# Minibinder swaps against ribosomal-protein-alanine N-acetyltransferase

Target, ribosomal-protein-alanine N-acetyltransferase from Chloroflexota: MTNTNLLFICRELKKSDIEQVSIIEEDAFPELFPQTQFEKELQRSQSTILVSKLNELNSKSSKLMPSSKNLYYKQGKTGWKKGDDFLTGFLTYWELFDEIHIMAIGVRREYTKLKIASLLLTECINKIIKKSFNKITLEVRKSNIPAIGLYTNFGFEIVGERKKFYPDNHENALIMSLSPILSEEYKYKIKEIQKTIESKSNSLFLD

Starting binder: MSNLAKALLEALRMGVEYARGDDKESGAKEFQRYLRKVLLLAEILASPAEKEEVERRAEEAEQEARKHPITRAVLDR

All structures were computed, and every statement about binding rests on a prediction rather than a measurement.

## Candidate 1: L4K + M14Q

L4K + M14Q was predicted to boost binding. In the binder's first helix, Leu4 had touched target Leu96, whereas Lys4 reached target Phe97 and formed salt bridges with Asp98 and Glu99. Binder Gln14 kept methionine's contact with target Arg44 and added a hydrogen bond to Gln46. Either polar gain could have contributed, and the pair became the current lead.

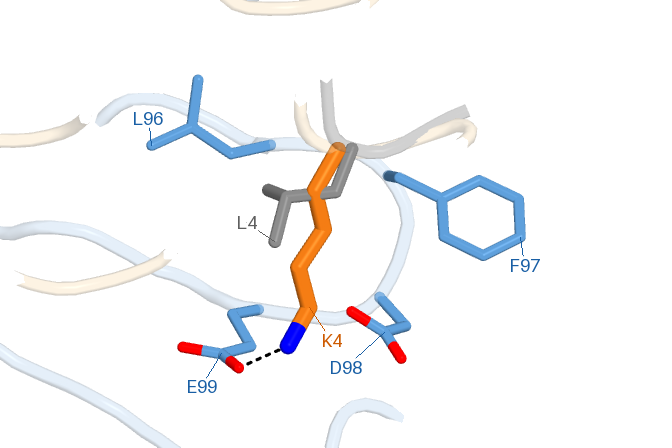
L4K near target Leu96, Phe97, Asp98 and Glu99, with the old side chain gray, the new one orange and target residues blue. Throughout, dashed lines are the polar contacts of just the one model drawn; the description keeps to bonds found in a majority of the models.

## Candidate 2: N3Q

With N3Q, predicted binding was essentially unchanged. Both amides lay against target Phe97 from the start of the first helix, so the extra length apparently offered little. The swap was not kept.

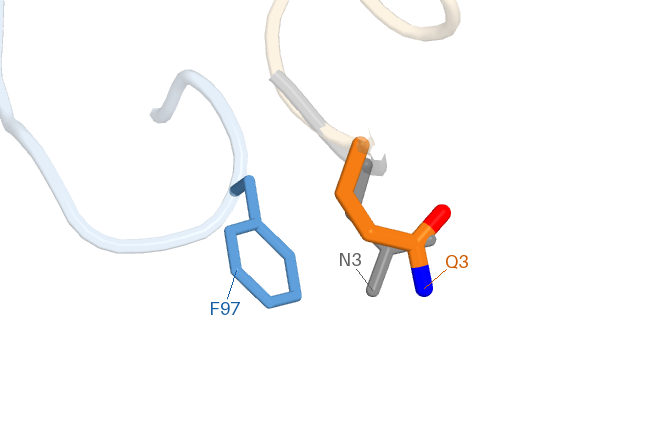
N3Q beside target Phe97.

## Candidate 3: Y18R + E43K

Y18R + E43K was predicted to impair binding severely. Binder Tyr18 had rested against target Lys40 and Arg44, while binder Glu43, in the second helix, paired with target Arg162. The candidate could not be placed reliably. Both swaps put positive charge where the target was already positive, making repulsion a plausible cause.

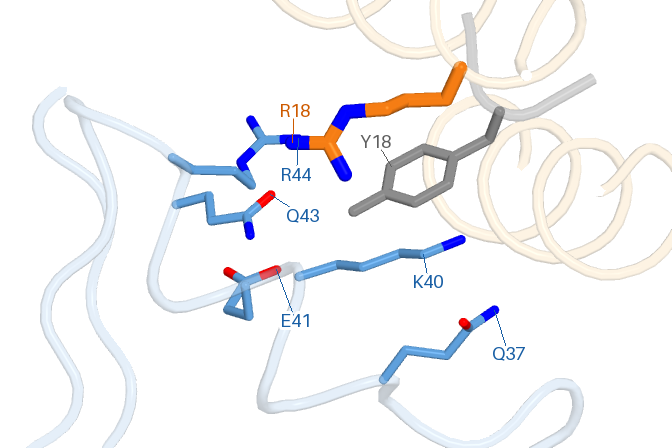
Y18R with target Gln37, Lys40, Glu41 and Arg44.

## Candidate 4: K4W + Q14H

Predicted binding was greatly reduced by K4W + Q14H. Tryptophan could not reproduce binder Lys4's salt bridges to target Asp98 and Glu99, and histidine replaced the glutamine that bonded to target Gln46. No dependable bound structure emerged, and neither swap could be blamed individually.

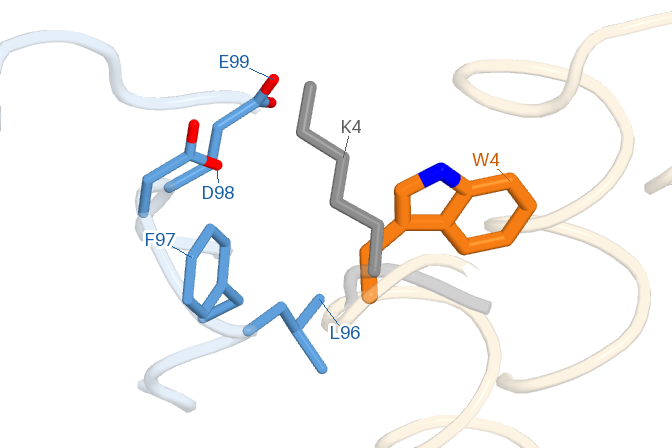
K4W, laid onto the earlier design's pose, near target Leu96, Phe97, Asp98 and Glu99.

## Candidate 5: K4Y + R77P

K4Y + R77P was expected to hurt considerably. Binder Tyr4 touched target Leu96 but gave up lysine's salt bridges. At the binder's tail, Pro77 lost arginine's contact with target Phe33. Either loss might have mattered.

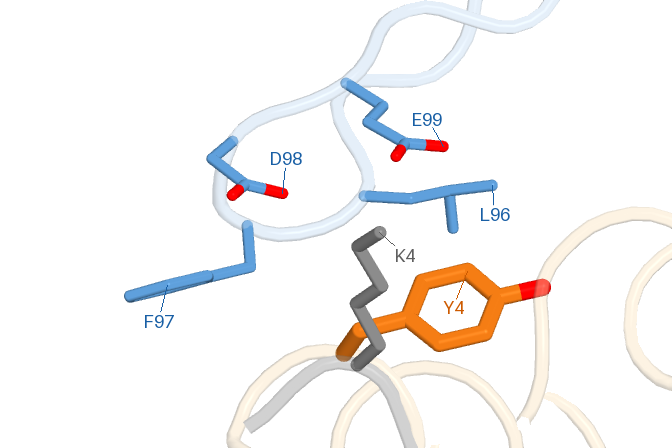
K4Y with target Leu96, Phe97, Asp98 and Glu99.

## Candidate 6: I44L

The I44L candidate was predicted to bind worse. Leucine, in the second helix, still met target Ile175, but binder Ser26 and Glu30 lost contacts with target Gln37, and binder Arg33 lost its salt bridge to target Glu41. The different branching may have shifted how the helix sat.

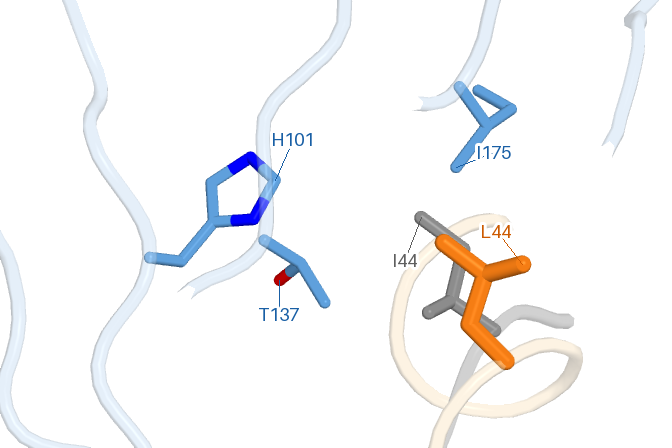
I44L among target His101, Thr137 and Ile175.

## Candidate 7: E43D

E43D was predicted to improve binding. Binder Asp43 kept the salt bridge that glutamate had made with target Arg162, so the contacts alone did not explain the gain. A shorter, less flexible acid may have been easier to hold in place. The swap joined the current lead.

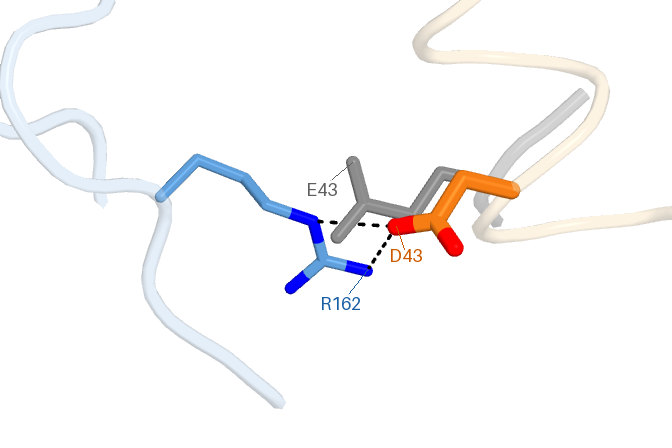
E43D beside target Arg162.

## Candidate 8: S26D

S26D was predicted to diminish binding sharply. In the current lead, Ser26 of the second helix had no consistent partner, whereas aspartate lay against target Pro34. Binder Glu17 lost its salt bridge to target Arg44, and binder Lys37 left target Trp94. A charge beside the nonpolar proline may have been costly.

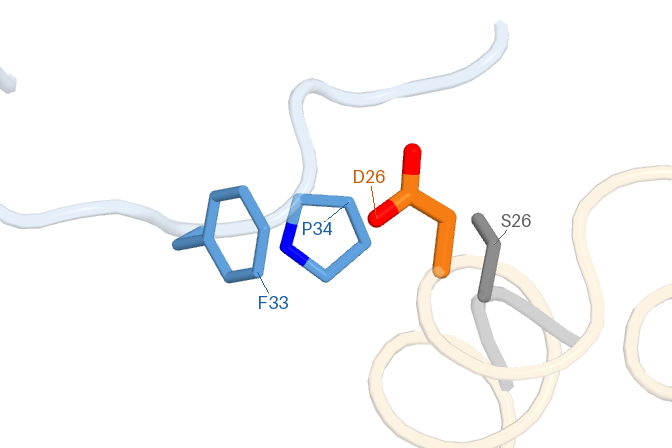
S26D near target Phe33 and Pro34.

## Candidate 9: K4Y + Y34R

K4Y + Y34R left predicted binding about the same and was not adopted. Binder Tyr4 lacked lysine's salt bridges, but this time it touched target Leu96, Phe97 and Glu99 and hydrogen-bonded to Asp98. In the second helix, Arg34 kept tyrosine's contact with target Trp94 and replaced its hydrogen bond to Glu41 with a salt bridge, though close to the positive Arg44. Tyrosine at binder position 4 was thus tolerable in some company.

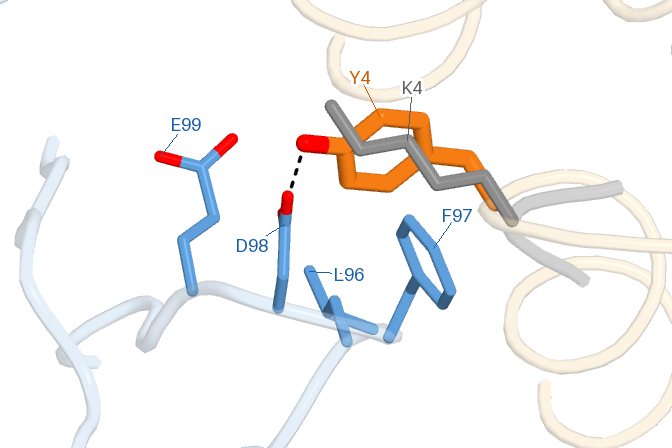
K4Y alongside target Leu96, Phe97, Asp98 and Glu99.

## Candidate 10: K29N + L41S

A steep drop in binding was predicted for K29N + L41S. In the second helix, Lys29 had lain along target Phe33 and Pro34, and Leu41 had covered target Trp94, Leu96 and His101. The binding arrangement became too uncertain to read. Both replacements were small and polar, so lost nonpolar surface was a likely cause.

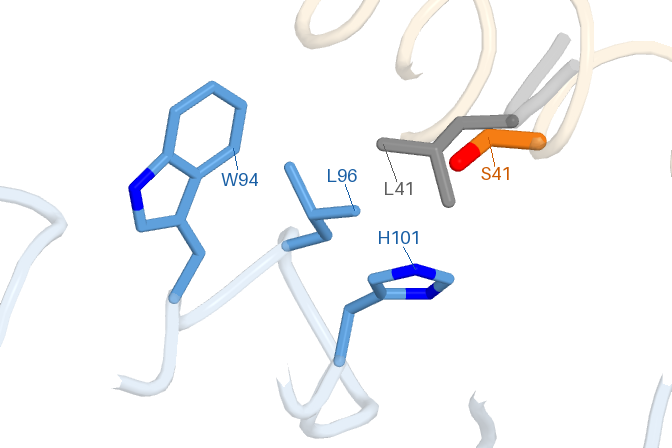
L41S facing target Trp94, Leu96 and His101.

## Candidate 11: K29M + R36V

K29M + R36V was predicted to bind far worse. Binder Met29 kept target Pro34 but lost Phe33, and binder Val36 lacked even arginine's glancing contact with target Pro167. These modest changes did not readily account for so large a decline.

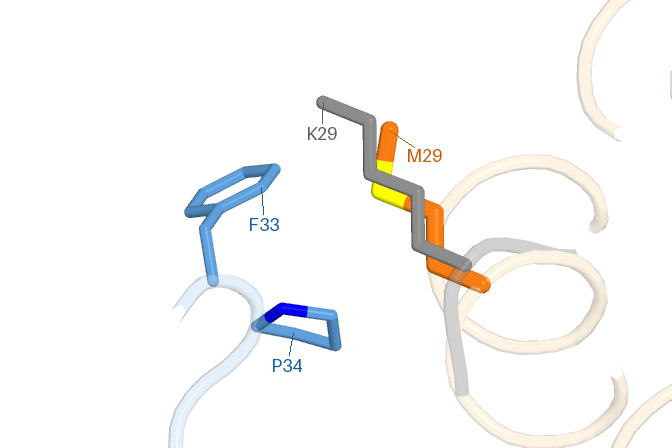
K29M near target Phe33 and Pro34.

## Candidate 12: I44M

Predicted binding was strongly reduced with I44M. Methionine still touched target Ile175, so no lost contact at this site explained the result. Together with I44L, it suggested a preference for isoleucine's compact, beta-branched shape over hydrophobicity alone.

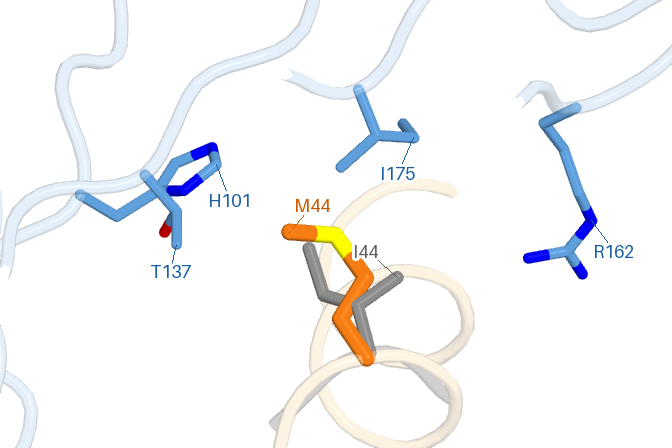
I44M among target His101, Thr137, Arg162 and Ile175.

## Candidate 13: R33E

R33E was expected to hurt badly. Arg33, in the second helix, had only brushed target Pro34, Gln35 and Thr36, while glutamate settled against Pro34. The binder's Glu17 also parted from target Arg44, and its Lys37 from target Trp94. Charge reversal may have been unfavorable near target Glu41, an earlier partner of this arginine.

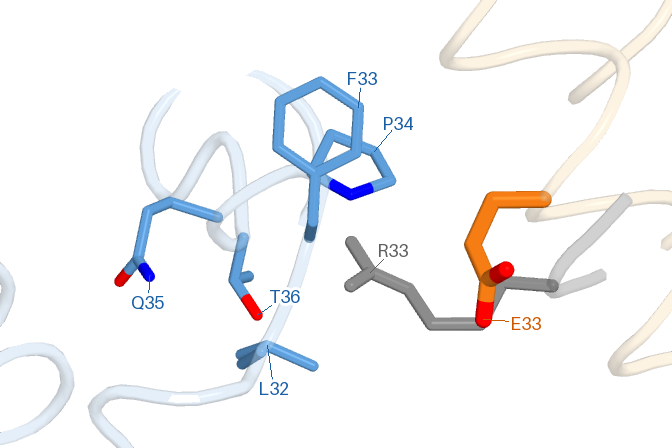
R33E along the target stretch from Leu32 to Thr36.

## Candidate 14: R36N

R36N was predicted to impair binding. Binder Arg36 had grazed target Pro167, and the shorter asparagine found no lasting partner. Arginine's reach toward this target loop perhaps mattered more than its faint contact implied.

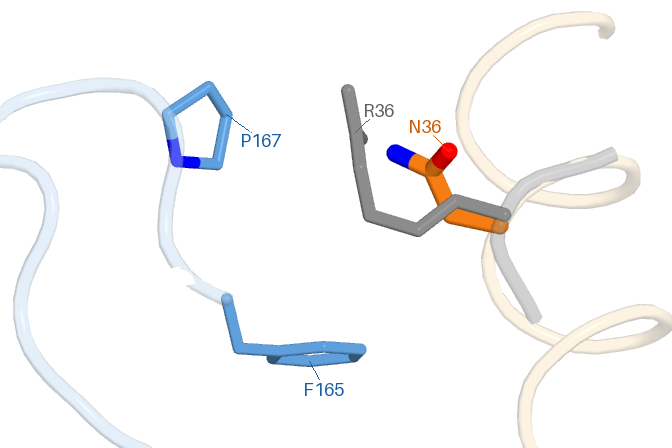
R36N near target Phe165 and Pro167.

## Candidate 15: E30N + Y34G

For E30N + Y34G, predicted binding was roughly unchanged, and the current lead stayed. Binder Asn30 met target Pro34, where glutamate had skimmed Thr36 and Gln37. Binder Gly34 surrendered tyrosine's contacts with target Glu41 and Trp94, perhaps offset by new hydrogen bonds from the first helix to target Arg44. Binder Glu17 and Lys37 lost the same contacts as in candidates 8 and 13, so those losses alone were a poor explanation for the earlier declines.

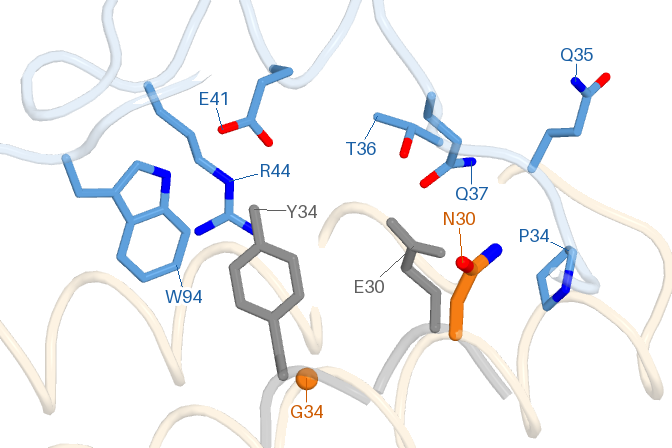
E30N + Y34G with target Pro34, Gln37, Glu41, Arg44 and Trp94.

## Candidate 16: A11I + Q32Y

A11I + Q32Y was expected to help. In the first helix, Ile11 offered target Trp94 a larger nonpolar surface than alanine had. In the second, Tyr32 lay against target Phe33 and Pro34, where glutamine had made no regular contact. Both changes plausibly improved coverage of exposed rings, though their shares could not be separated. The pair was carried into the current lead.

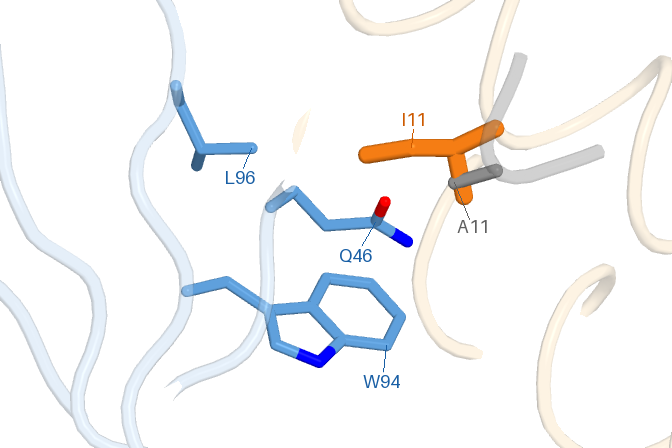
A11I near target Gln46, Trp94 and Leu96.

## Candidate 17: K29Q

K29Q made little difference to predicted binding and was not retained. Binder Gln29 touched target Phe33 and Pro34 as lysine had, suggesting that positive charge was dispensable there.

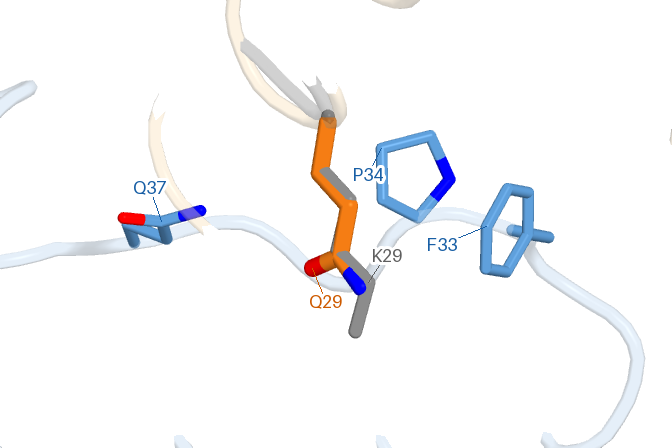
K29Q with target Phe33, Pro34 and Gln37.

## Candidate 18: Q14M + S26A

Q14M + S26A was predicted to diminish binding. Binder Met14 stayed against target Arg44 but lost the hydrogen bond to Gln46. In the current lead, Ser26 had bonded to target Gln37 and Lys40, and alanine preserved only the backbone bond to Gln37. Either loss of polar pairing could have contributed.

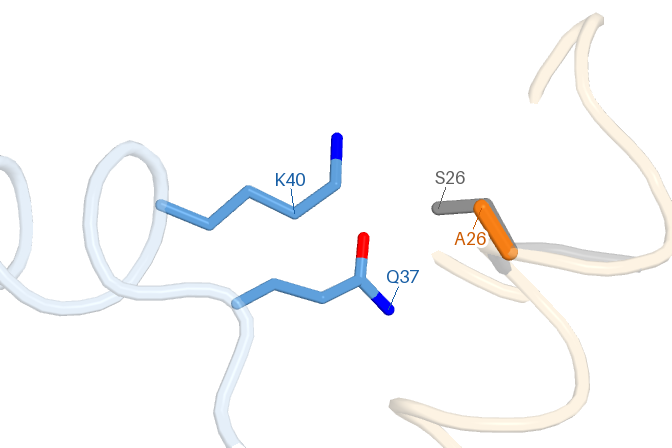
S26A beside target Gln37 and Lys40.

## The best design and what the target wants

Candidate 16 was the best overall, carrying L4K + A11I + M14Q + Q32Y + E43D. It had a confidently modelled interface and was predicted to bind far better than the starting binder.

Its sequence: MSNKAKALLEILRQGVEYARGDDKESGAKEFYRYLRKVLLLADILASPAEKEEVERRAEEAEQEARKHPITRAVLDR

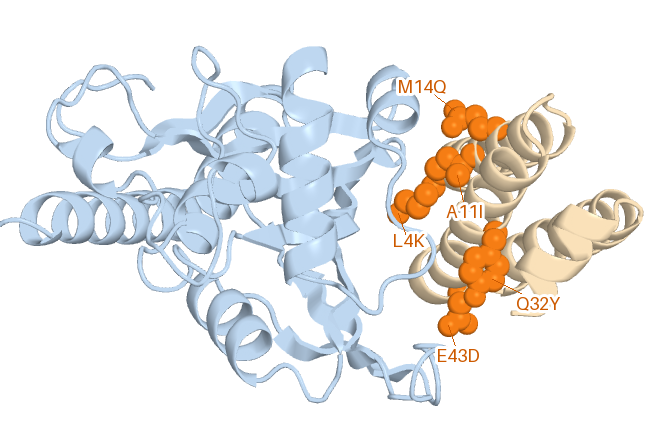
The final complex, with the target pale blue, the binder pale orange and side chains that differ from the start as orange spheres.

The predictions favored nonpolar cover for the target's strands: binder Ile11 on target Trp94, Leu41 across target Trp94, Leu96 and His101, and Ile44 against target Ile175. Binder Tyr32 and a long side chain at position 29, lysine or glutamine, covered the target's Phe33 and Pro34 loop. Binder Lys37 and Leu40 also lined the interface near target Glu139 but were never varied.

Around these, the predictions favored matched polar groups: binder Lys4 by target Asp98 and Glu99, Asp43 by target Arg162, Gln14 by target Gln46, and Ser26 by target Gln37 and Lys40. They also favored keeping binder Tyr18 against target Lys40 and Arg44, along with binder Arg33 and Arg36.

Single swaps argued against acids at binder positions 26 and 33, leucine or methionine at 44, and asparagine at 36. Paired swaps cautioned, less decisively, against positive charge at binder positions 18 and 43, tryptophan at 4 and serine at 41.